A glutamine on one of the target's helices takes hydrogen bonds from both CDR1 and CDR3 of our starting nanobody, so let's use it as our landmark. The target is a Complex 1 LYR protein domain-containing protein from saccharomyceta.

Here is the target: MARRLSGLQRDVLSLYKQCMKVTYTKPRATQHHWRNYLREEFHKYLHLPKKQFSTIEHLLRTGNRKLEMFLNPQIKDIH

And here is the nanobody, our first baseline: QVQLVESGGGSVQAGGSLRLSCAASGSTALIQKYGWFRQAPGKEREGVAALNTEDGSTYYADSVKGRFTVSLDNAKNTVYLQMNSLKPEDTALYYCAAGLFAYYGKFRPEFVNYWGQGTQVTVSA

This is the structural model for those sequences.
Amino acid sequence: MARRLSGLQRDVLSLYKQCMKVTYTKPRATQHHWRNYLREEFHKYLHLPKKQFSTIEHLLRTGNRKLEMFLNPQIKDIH
Amino acid sequence: QVQLVESGGGSVQAGGSLRLSCAASGSTALIQKYGWFRQAPGKEREGVAALNTEDGSTYYADSVKGRFTVSLDNAKNTVYLQMNSLKPEDTALYYCAAGLFAYYGKFRPEFVNYWGQGTQVTVSA
Repeated sequence: MARRLSGLQRDVLSLYKQCMKVTYTKPRATQHHWRNYLREEFHKYLHLPKKQFSTIEHLLRTGNRKLEMFLNPQIKDIH
Repeated sequence: QVQLVESGGGSVQAGGSLRLSCAASGSTALIQKYGWFRQAPGKEREGVAALNTEDGSTYYADSVKGRFTVSLDNAKNTVYLQMNSLKPEDTALYYCAAGLFAYYGKFRPEFVNYWGQGTQVTVSA
């Protein structure tokens, strides 16, 4: 449904924005590694048809778990 | 990284009020959604109320609308659930929940990142 699709797109953007905020908690020397990783991960979904609700839901679930992991201060860098 | 501790549960007669508190500690600055769930004996855990921290938007289950109010004290990192006009069917174990990203509407349990241990609310007829 059109309103639900718009809501899912909003949720993906919210997740992306929150992930980008977390990069500022990482050491300055590694922050660009985190941002490159996140851009690559979210880029994978740019070419998906907008009606792929199950794929978008999977992104939200897995992205939420990765965001939780990214908050671990012992994880200082990413490649 | 985030701990949630509920308090304020107890026994009350129908028509009464209670206020639950949930103190959040640890890496709380990145939390974007708080909520309350409840689970009665023999029933599935259900979302009761949610609050998005960025814009203050709230959600309530139909069964509690107009009776319950969720709020956040940012200075104390404490979430409240004000419960008025309590009914026996509100009897349950109430859980505080926190999420790392904001999304519209009810708090979905699969997106909860941190759970509290729960506080019991008992409403007698």

Numbering runs sequentially along each chain, which makes that glutamine Gln18. Every structure and outcome here comes from computation, with nothing measured.

## Mutant 1

We begin with L30I+D55N+R108Q. The binder's Leu30 touches target Leu71 and hydrogen-bonds to Gln18 through its backbone. Its Asp55 has no steady contact, and its Arg108 forms a salt bridge with target Glu57.

These mutations leave the predicted complex about as stable, so the baseline stays. Ile30 keeps leucine's contacts, while Gln108 loses the salt bridge, which may therefore be dispensable.

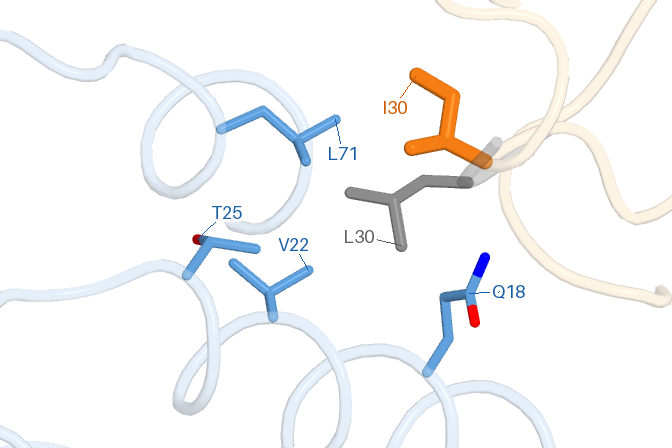
L30I, with the old side chain gray, the new one orange, and target Gln18 and Leu71 among the blue residues. Only one of the repeated predictions is pictured each time, with dashes for its possible hydrogen bonds; only those that persist from model to model count as bonds in the text.

## Mutant 2

Next comes F101R+Y103F+Y104R, in CDR3. Phe101 lies against target Ser14, Leu15, Gln18, Leu60 and Asn64. Tyr103 rests on target Asp11, and Tyr104 grazes Arg10 and Asp11.

This variant is predicted to bind far worse, and has no reliable placement. Burying arginine near the target's leucines could be responsible, though we can't separate the mutations.

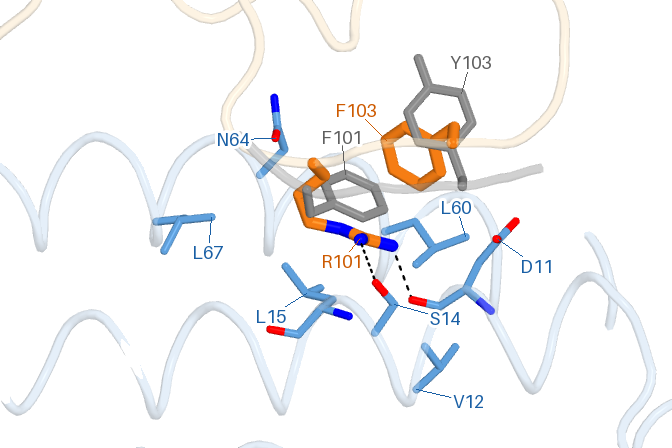
F101R+Y103F near target Asp11, Leu15 and Leu60.

## Mutant 3

Now take Y104A+E110K+N113L. Tyr104 brushes target Arg10 and Asp11, Glu110 brushes target Asn64 and Arg65, and Asn113 hydrogen-bonds to target Asn64 and Glu68.

Modelled binding weakens sharply, with no trustworthy pose. One possibility is that the target's nearby arginines repel Lys110.

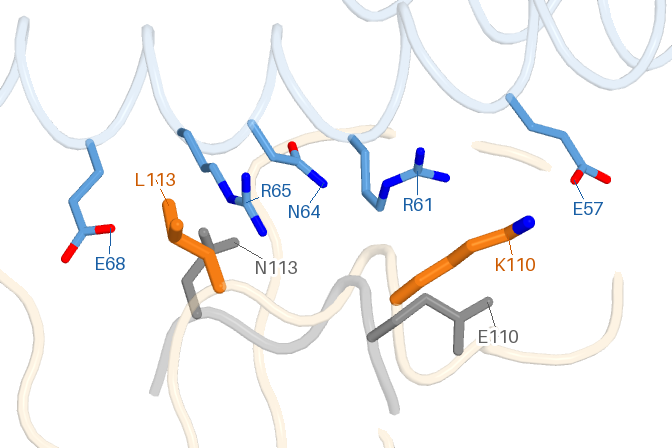
E110K+N113L near target Arg61, Asn64, Arg65 and Glu68.

## Mutant 4

What about Q32Y+L100M+R108N? Gln32 and the Leu100 backbone both hydrogen-bond to target Gln18. Leu100 also sits against target Leu67, Glu68 and Leu71, and Arg108 pairs with Glu57.

The combination greatly destabilizes the computed complex, leaving its geometry uncertain. Since mutant 1 tolerates losing Arg108, suspicion falls on the changes around Gln18.

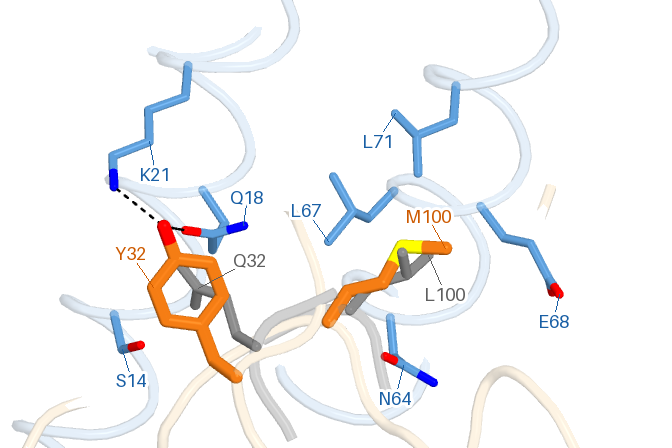
Q32Y+L100M around target Gln18, Leu67 and Leu71.

## Mutant 5

F111G removes a CDR3 ring that covers target Leu60 and Arg61, at a position whose backbone bonds to Asn64.

This variant is expected to bind worse, and no clear pose emerges. Glycine probably gives up useful packing and may loosen the loop.

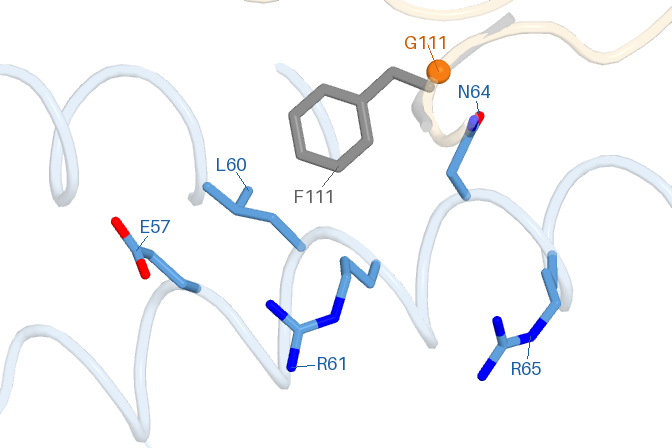
F111G opposite target Leu60, Arg61 and Asn64.

## Mutant 6

N113R replaces the CDR3 asparagine that hydrogen-bonds to target Asn64 and Glu68.

Predicted binding holds steady, and we keep the baseline. Arg113 leans on Glu68 without forming a salt bridge, and binder Phe111 trades its backbone bond to Asn64 for packing. Those exchanges seem to cancel.

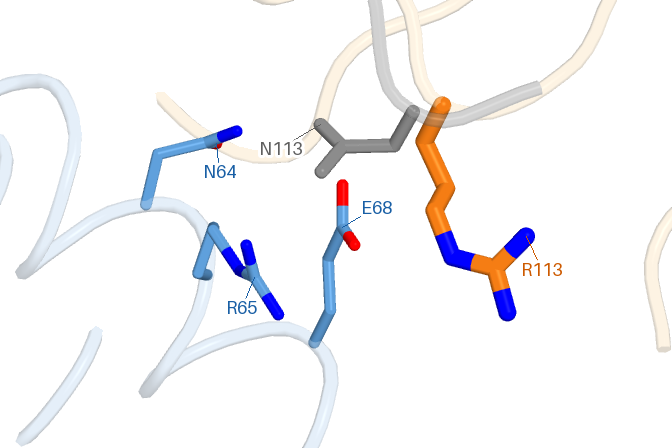
N113R beside target Asn64, Arg65 and Glu68.

## Mutant 7

L30Y+V112Y changes CDR1's Leu30, which contacts target Gln18 and Leu71, and CDR3's Val112, which just reaches target Arg65.

The pair strongly destabilizes the modelled complex. Either tyrosine might crowd the interface, but without a dependable structure we can't say which.

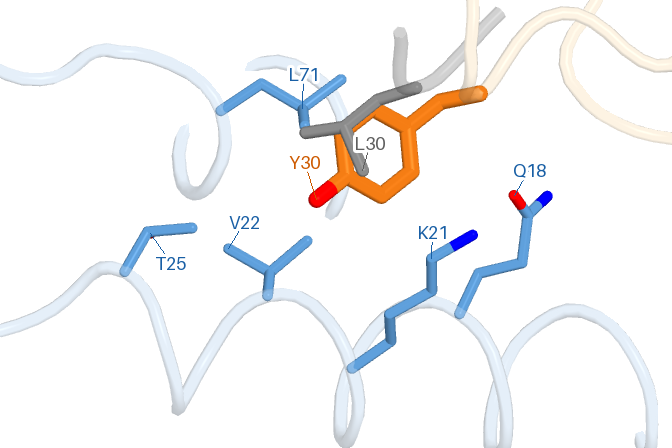
L30Y near target Gln18, Val22 and Leu71.

## Mutant 8

L30V+Y103R+Y114I alters that same leucine, along with Tyr103, which rests on target Asp11, and Tyr114, which skims target Leu71.

This variant is predicted to bind better, and becomes the baseline. Val30 keeps the old contacts, Ile114 has no steady partner, and Arg103 forms salt bridges with target Asp11 and Glu57. Binder Phe101 also shifts its packing from Gln18 to Asp11. Charge pairing plausibly helps, though no mutation is tested alone.

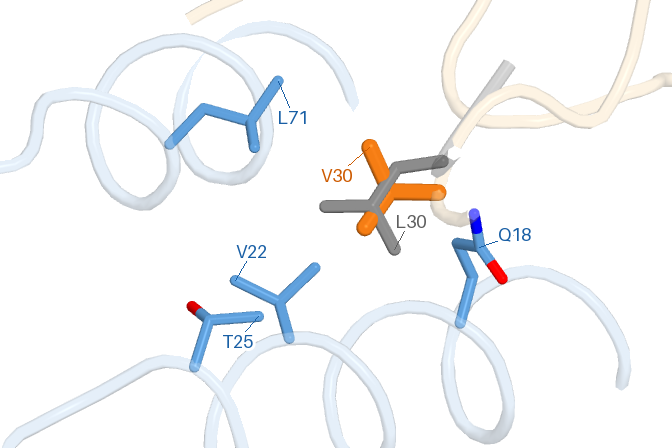
L30V near target Gln18, Val22 and Leu71.

## Mutant 9

L100Q puts an amide where the CDR3 leucine meets target Leu67, Glu68 and Leu71.

Computed binding weakens. Gln100 keeps the backbone bond to Gln18 and still touches Leu71, but lets go of Leu67 and Glu68, while binder Asn113 loses its bond to Asn64. This patch apparently prefers a nonpolar partner.

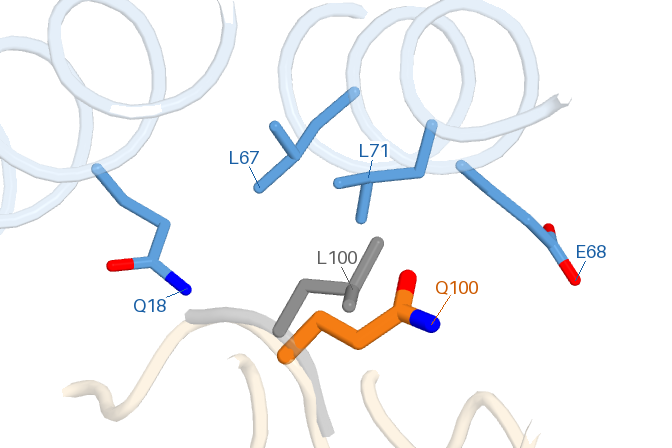
L100Q against target Gln18, Leu67, Glu68 and Leu71.

## Mutant 10

Consider F101W+R103T+Y104M. Phe101 now touches target Asp11, Ser14, Leu15 and Leu60, Arg103 has its salt bridges, and Tyr104's backbone bonds to Asp11.

The mutations destabilize the predicted complex. Trp101 reaches further, to target Gln18, Asn64 and Leu67, and Met104 meets Arg10, but Thr103 hardly contacts Asp11. The added contacts may not repay the loss at 103, or tryptophan may be too bulky.

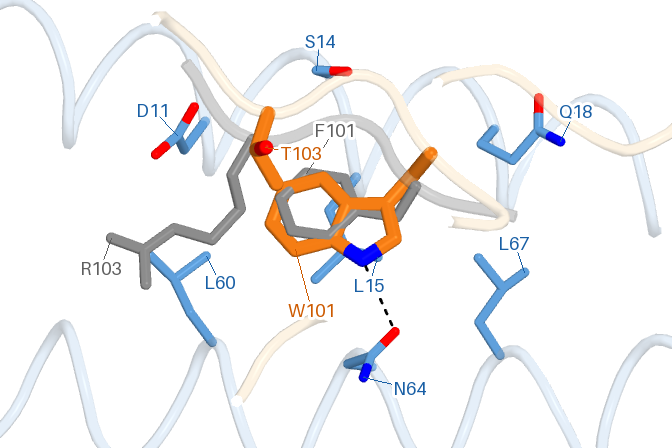
F101W+R103T near target Asp11, Gln18, Asn64 and Leu67.

## Mutant 11

E54Y+F111H replaces the CDR2 glutamate paired with target Lys21 and the ring lying on target Leu60, Arg61 and Asn64.

We get much worse predicted binding and no settled pose. Together with F111G, this suggests that position 111 needs a hydrophobic ring, although losing the salt bridge could contribute.

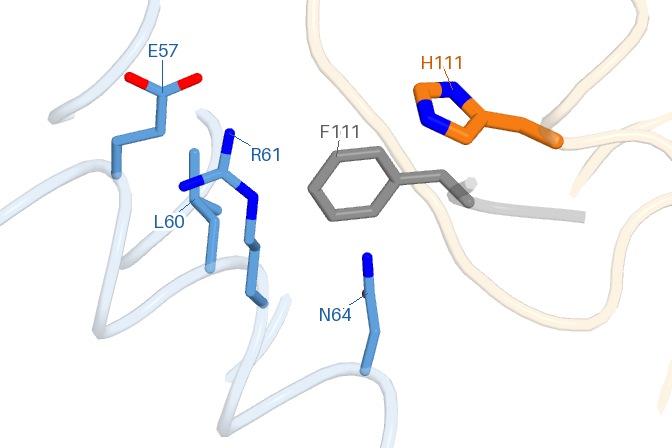
F111H opposite target Leu60, Arg61 and Asn64.

## Mutant 12

L100D+F101L+A102S changes a stretch of CDR3. Leu100 covers target Leu67 and Leu71, Phe101 covers target Leu15 and Leu60, and Ala102 grazes Ser14.

Expected binding falls steeply, and the nanobody can't be placed with confidence. A charge against those leucines is a likely cause, echoing L100Q, but the other mutations may share the blame.

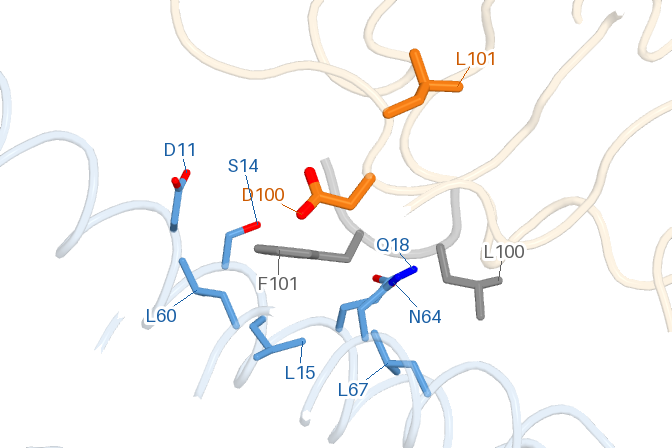
L100D+F101L laid onto the baseline's pose, near target Leu15, Gln18, Leu60 and Leu67.

## Mutant 13

Y104K swaps out the CDR3 tyrosine whose backbone bonds to target Asp11.

This leaves the modelled complex about as stable, and the baseline stands. Lys104 makes no lasting contact, so neither the ring nor that bond seems essential.

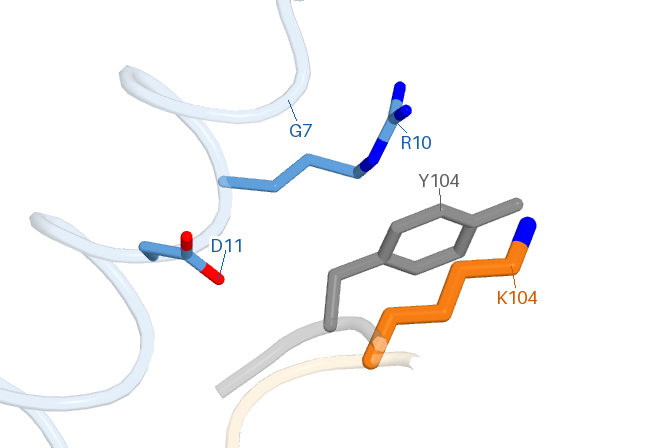
Y104K beside target Gly7, Arg10 and Asp11.

## Mutant 14

V30F enlarges the CDR1 residue that touches target Leu71 and bonds through its backbone to Gln18.

The variant binds better in the prediction, and we carry it forward. Phe30 keeps those contacts and adds target Lys21, Val22 and Thr25, probably covering helix surface that valine can't reach. So mutant 7's trouble may lie in the hydroxyl of Tyr30, or in V112Y.

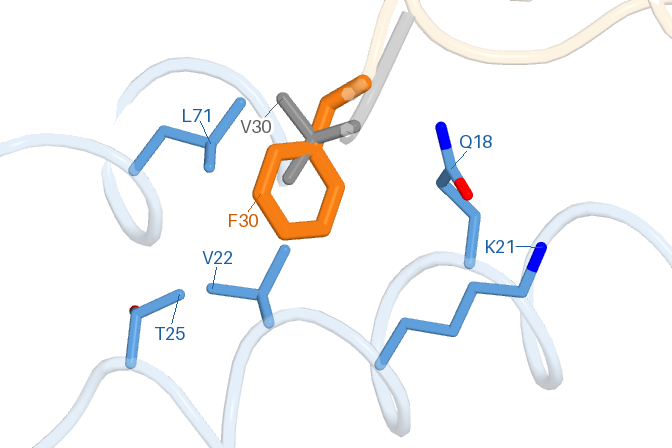
V30F with target Gln18, Lys21, Val22, Thr25 and Leu71.

## Mutant 15

F101V+R103Y shrinks the residue on target Asp11, Ser14, Leu15 and Leu60, and restores tyrosine where arginine pairs with target Asp11 and Glu57.

Predicted binding improves, giving us a new baseline. Val101 sits on Ser14, Leu15 and Gln18, while Tyr103 touches Asp11 and hydrogen-bonds to target Asn64, which binder Asn113 releases. Binder Glu110 also escapes the like charge of Glu57 and settles against target Arg61. Perhaps valine makes room for tyrosine to reach Asn64, but the credit belongs to the pair.

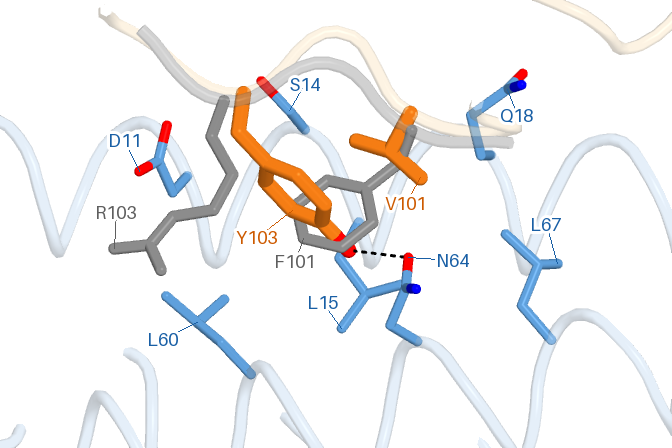
F101V+R103Y near target Asp11, Ser14, Leu15, Gln18 and Asn64.

## Mutant 16

K106R changes a CDR3 lysine with no steady target contact.

The computed stability of the complex is about unchanged, so we keep lysine. Binder Asn113 gains a bond to the backbone of target Asn64, but Arg106 finds no partner, which probably explains the outcome.

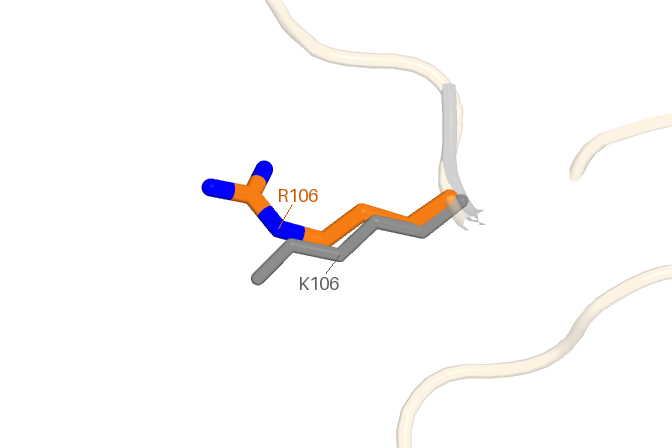
K106R, with no target residue close enough to draw.

## What this target wants

Our best design is mutant 15, predicted to bind far better than the start. Its net mutations are L30F+F101V+Y114I.

Here is its sequence: QVQLVESGGGSVQAGGSLRLSCAASGSTAFIQKYGWFRQAPGKEREGVAALNTEDGSTYYADSVKGRFTVSLDNAKNTVYLQMNSLKPEDTALYYCAAGLVAYYGKFRPEFVNIWGQGTQVTVSA

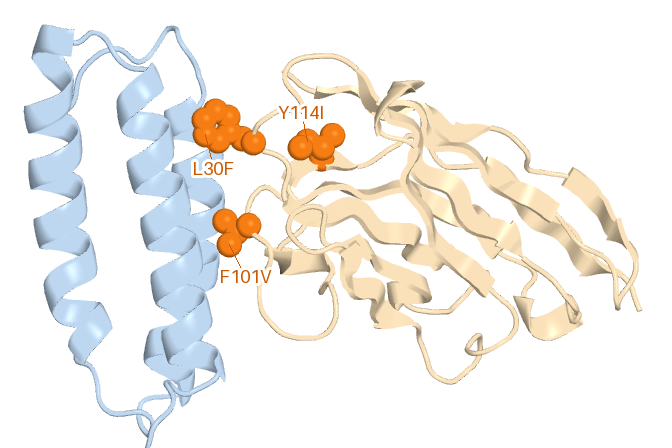
The whole final complex, with the target pale blue, the binder pale orange, and side chains that differ from the start as orange spheres.

The predictions favor a binder that holds target Gln18 with Gln32 and the backbones of positions 30 and 100, then surrounds those bonds with hydrophobic packing. That means phenylalanine at 30 for target Val22, Thr25 and Leu71, leucine at 100 for target Leu67 and Leu71, and phenylalanine at 111 for target Leu60 and Arg61.

They also favor a compact valine at 101 paired with a tyrosine at 103 that spans target Asp11 and Asn64. Around this core, binder Glu110 pairs with target Arg61, and binder Asn113 bonds to target Glu68. Positions 104, 106 and 113 each tolerate the basic residue tried there alone.

The clearest things to avoid are a polar side chain at 100 and loss of the ring at 111. Arginine at 101, lysine at 110 and tyrosine at 30, 32 or 112 also look risky, though we only see them alongside other mutations.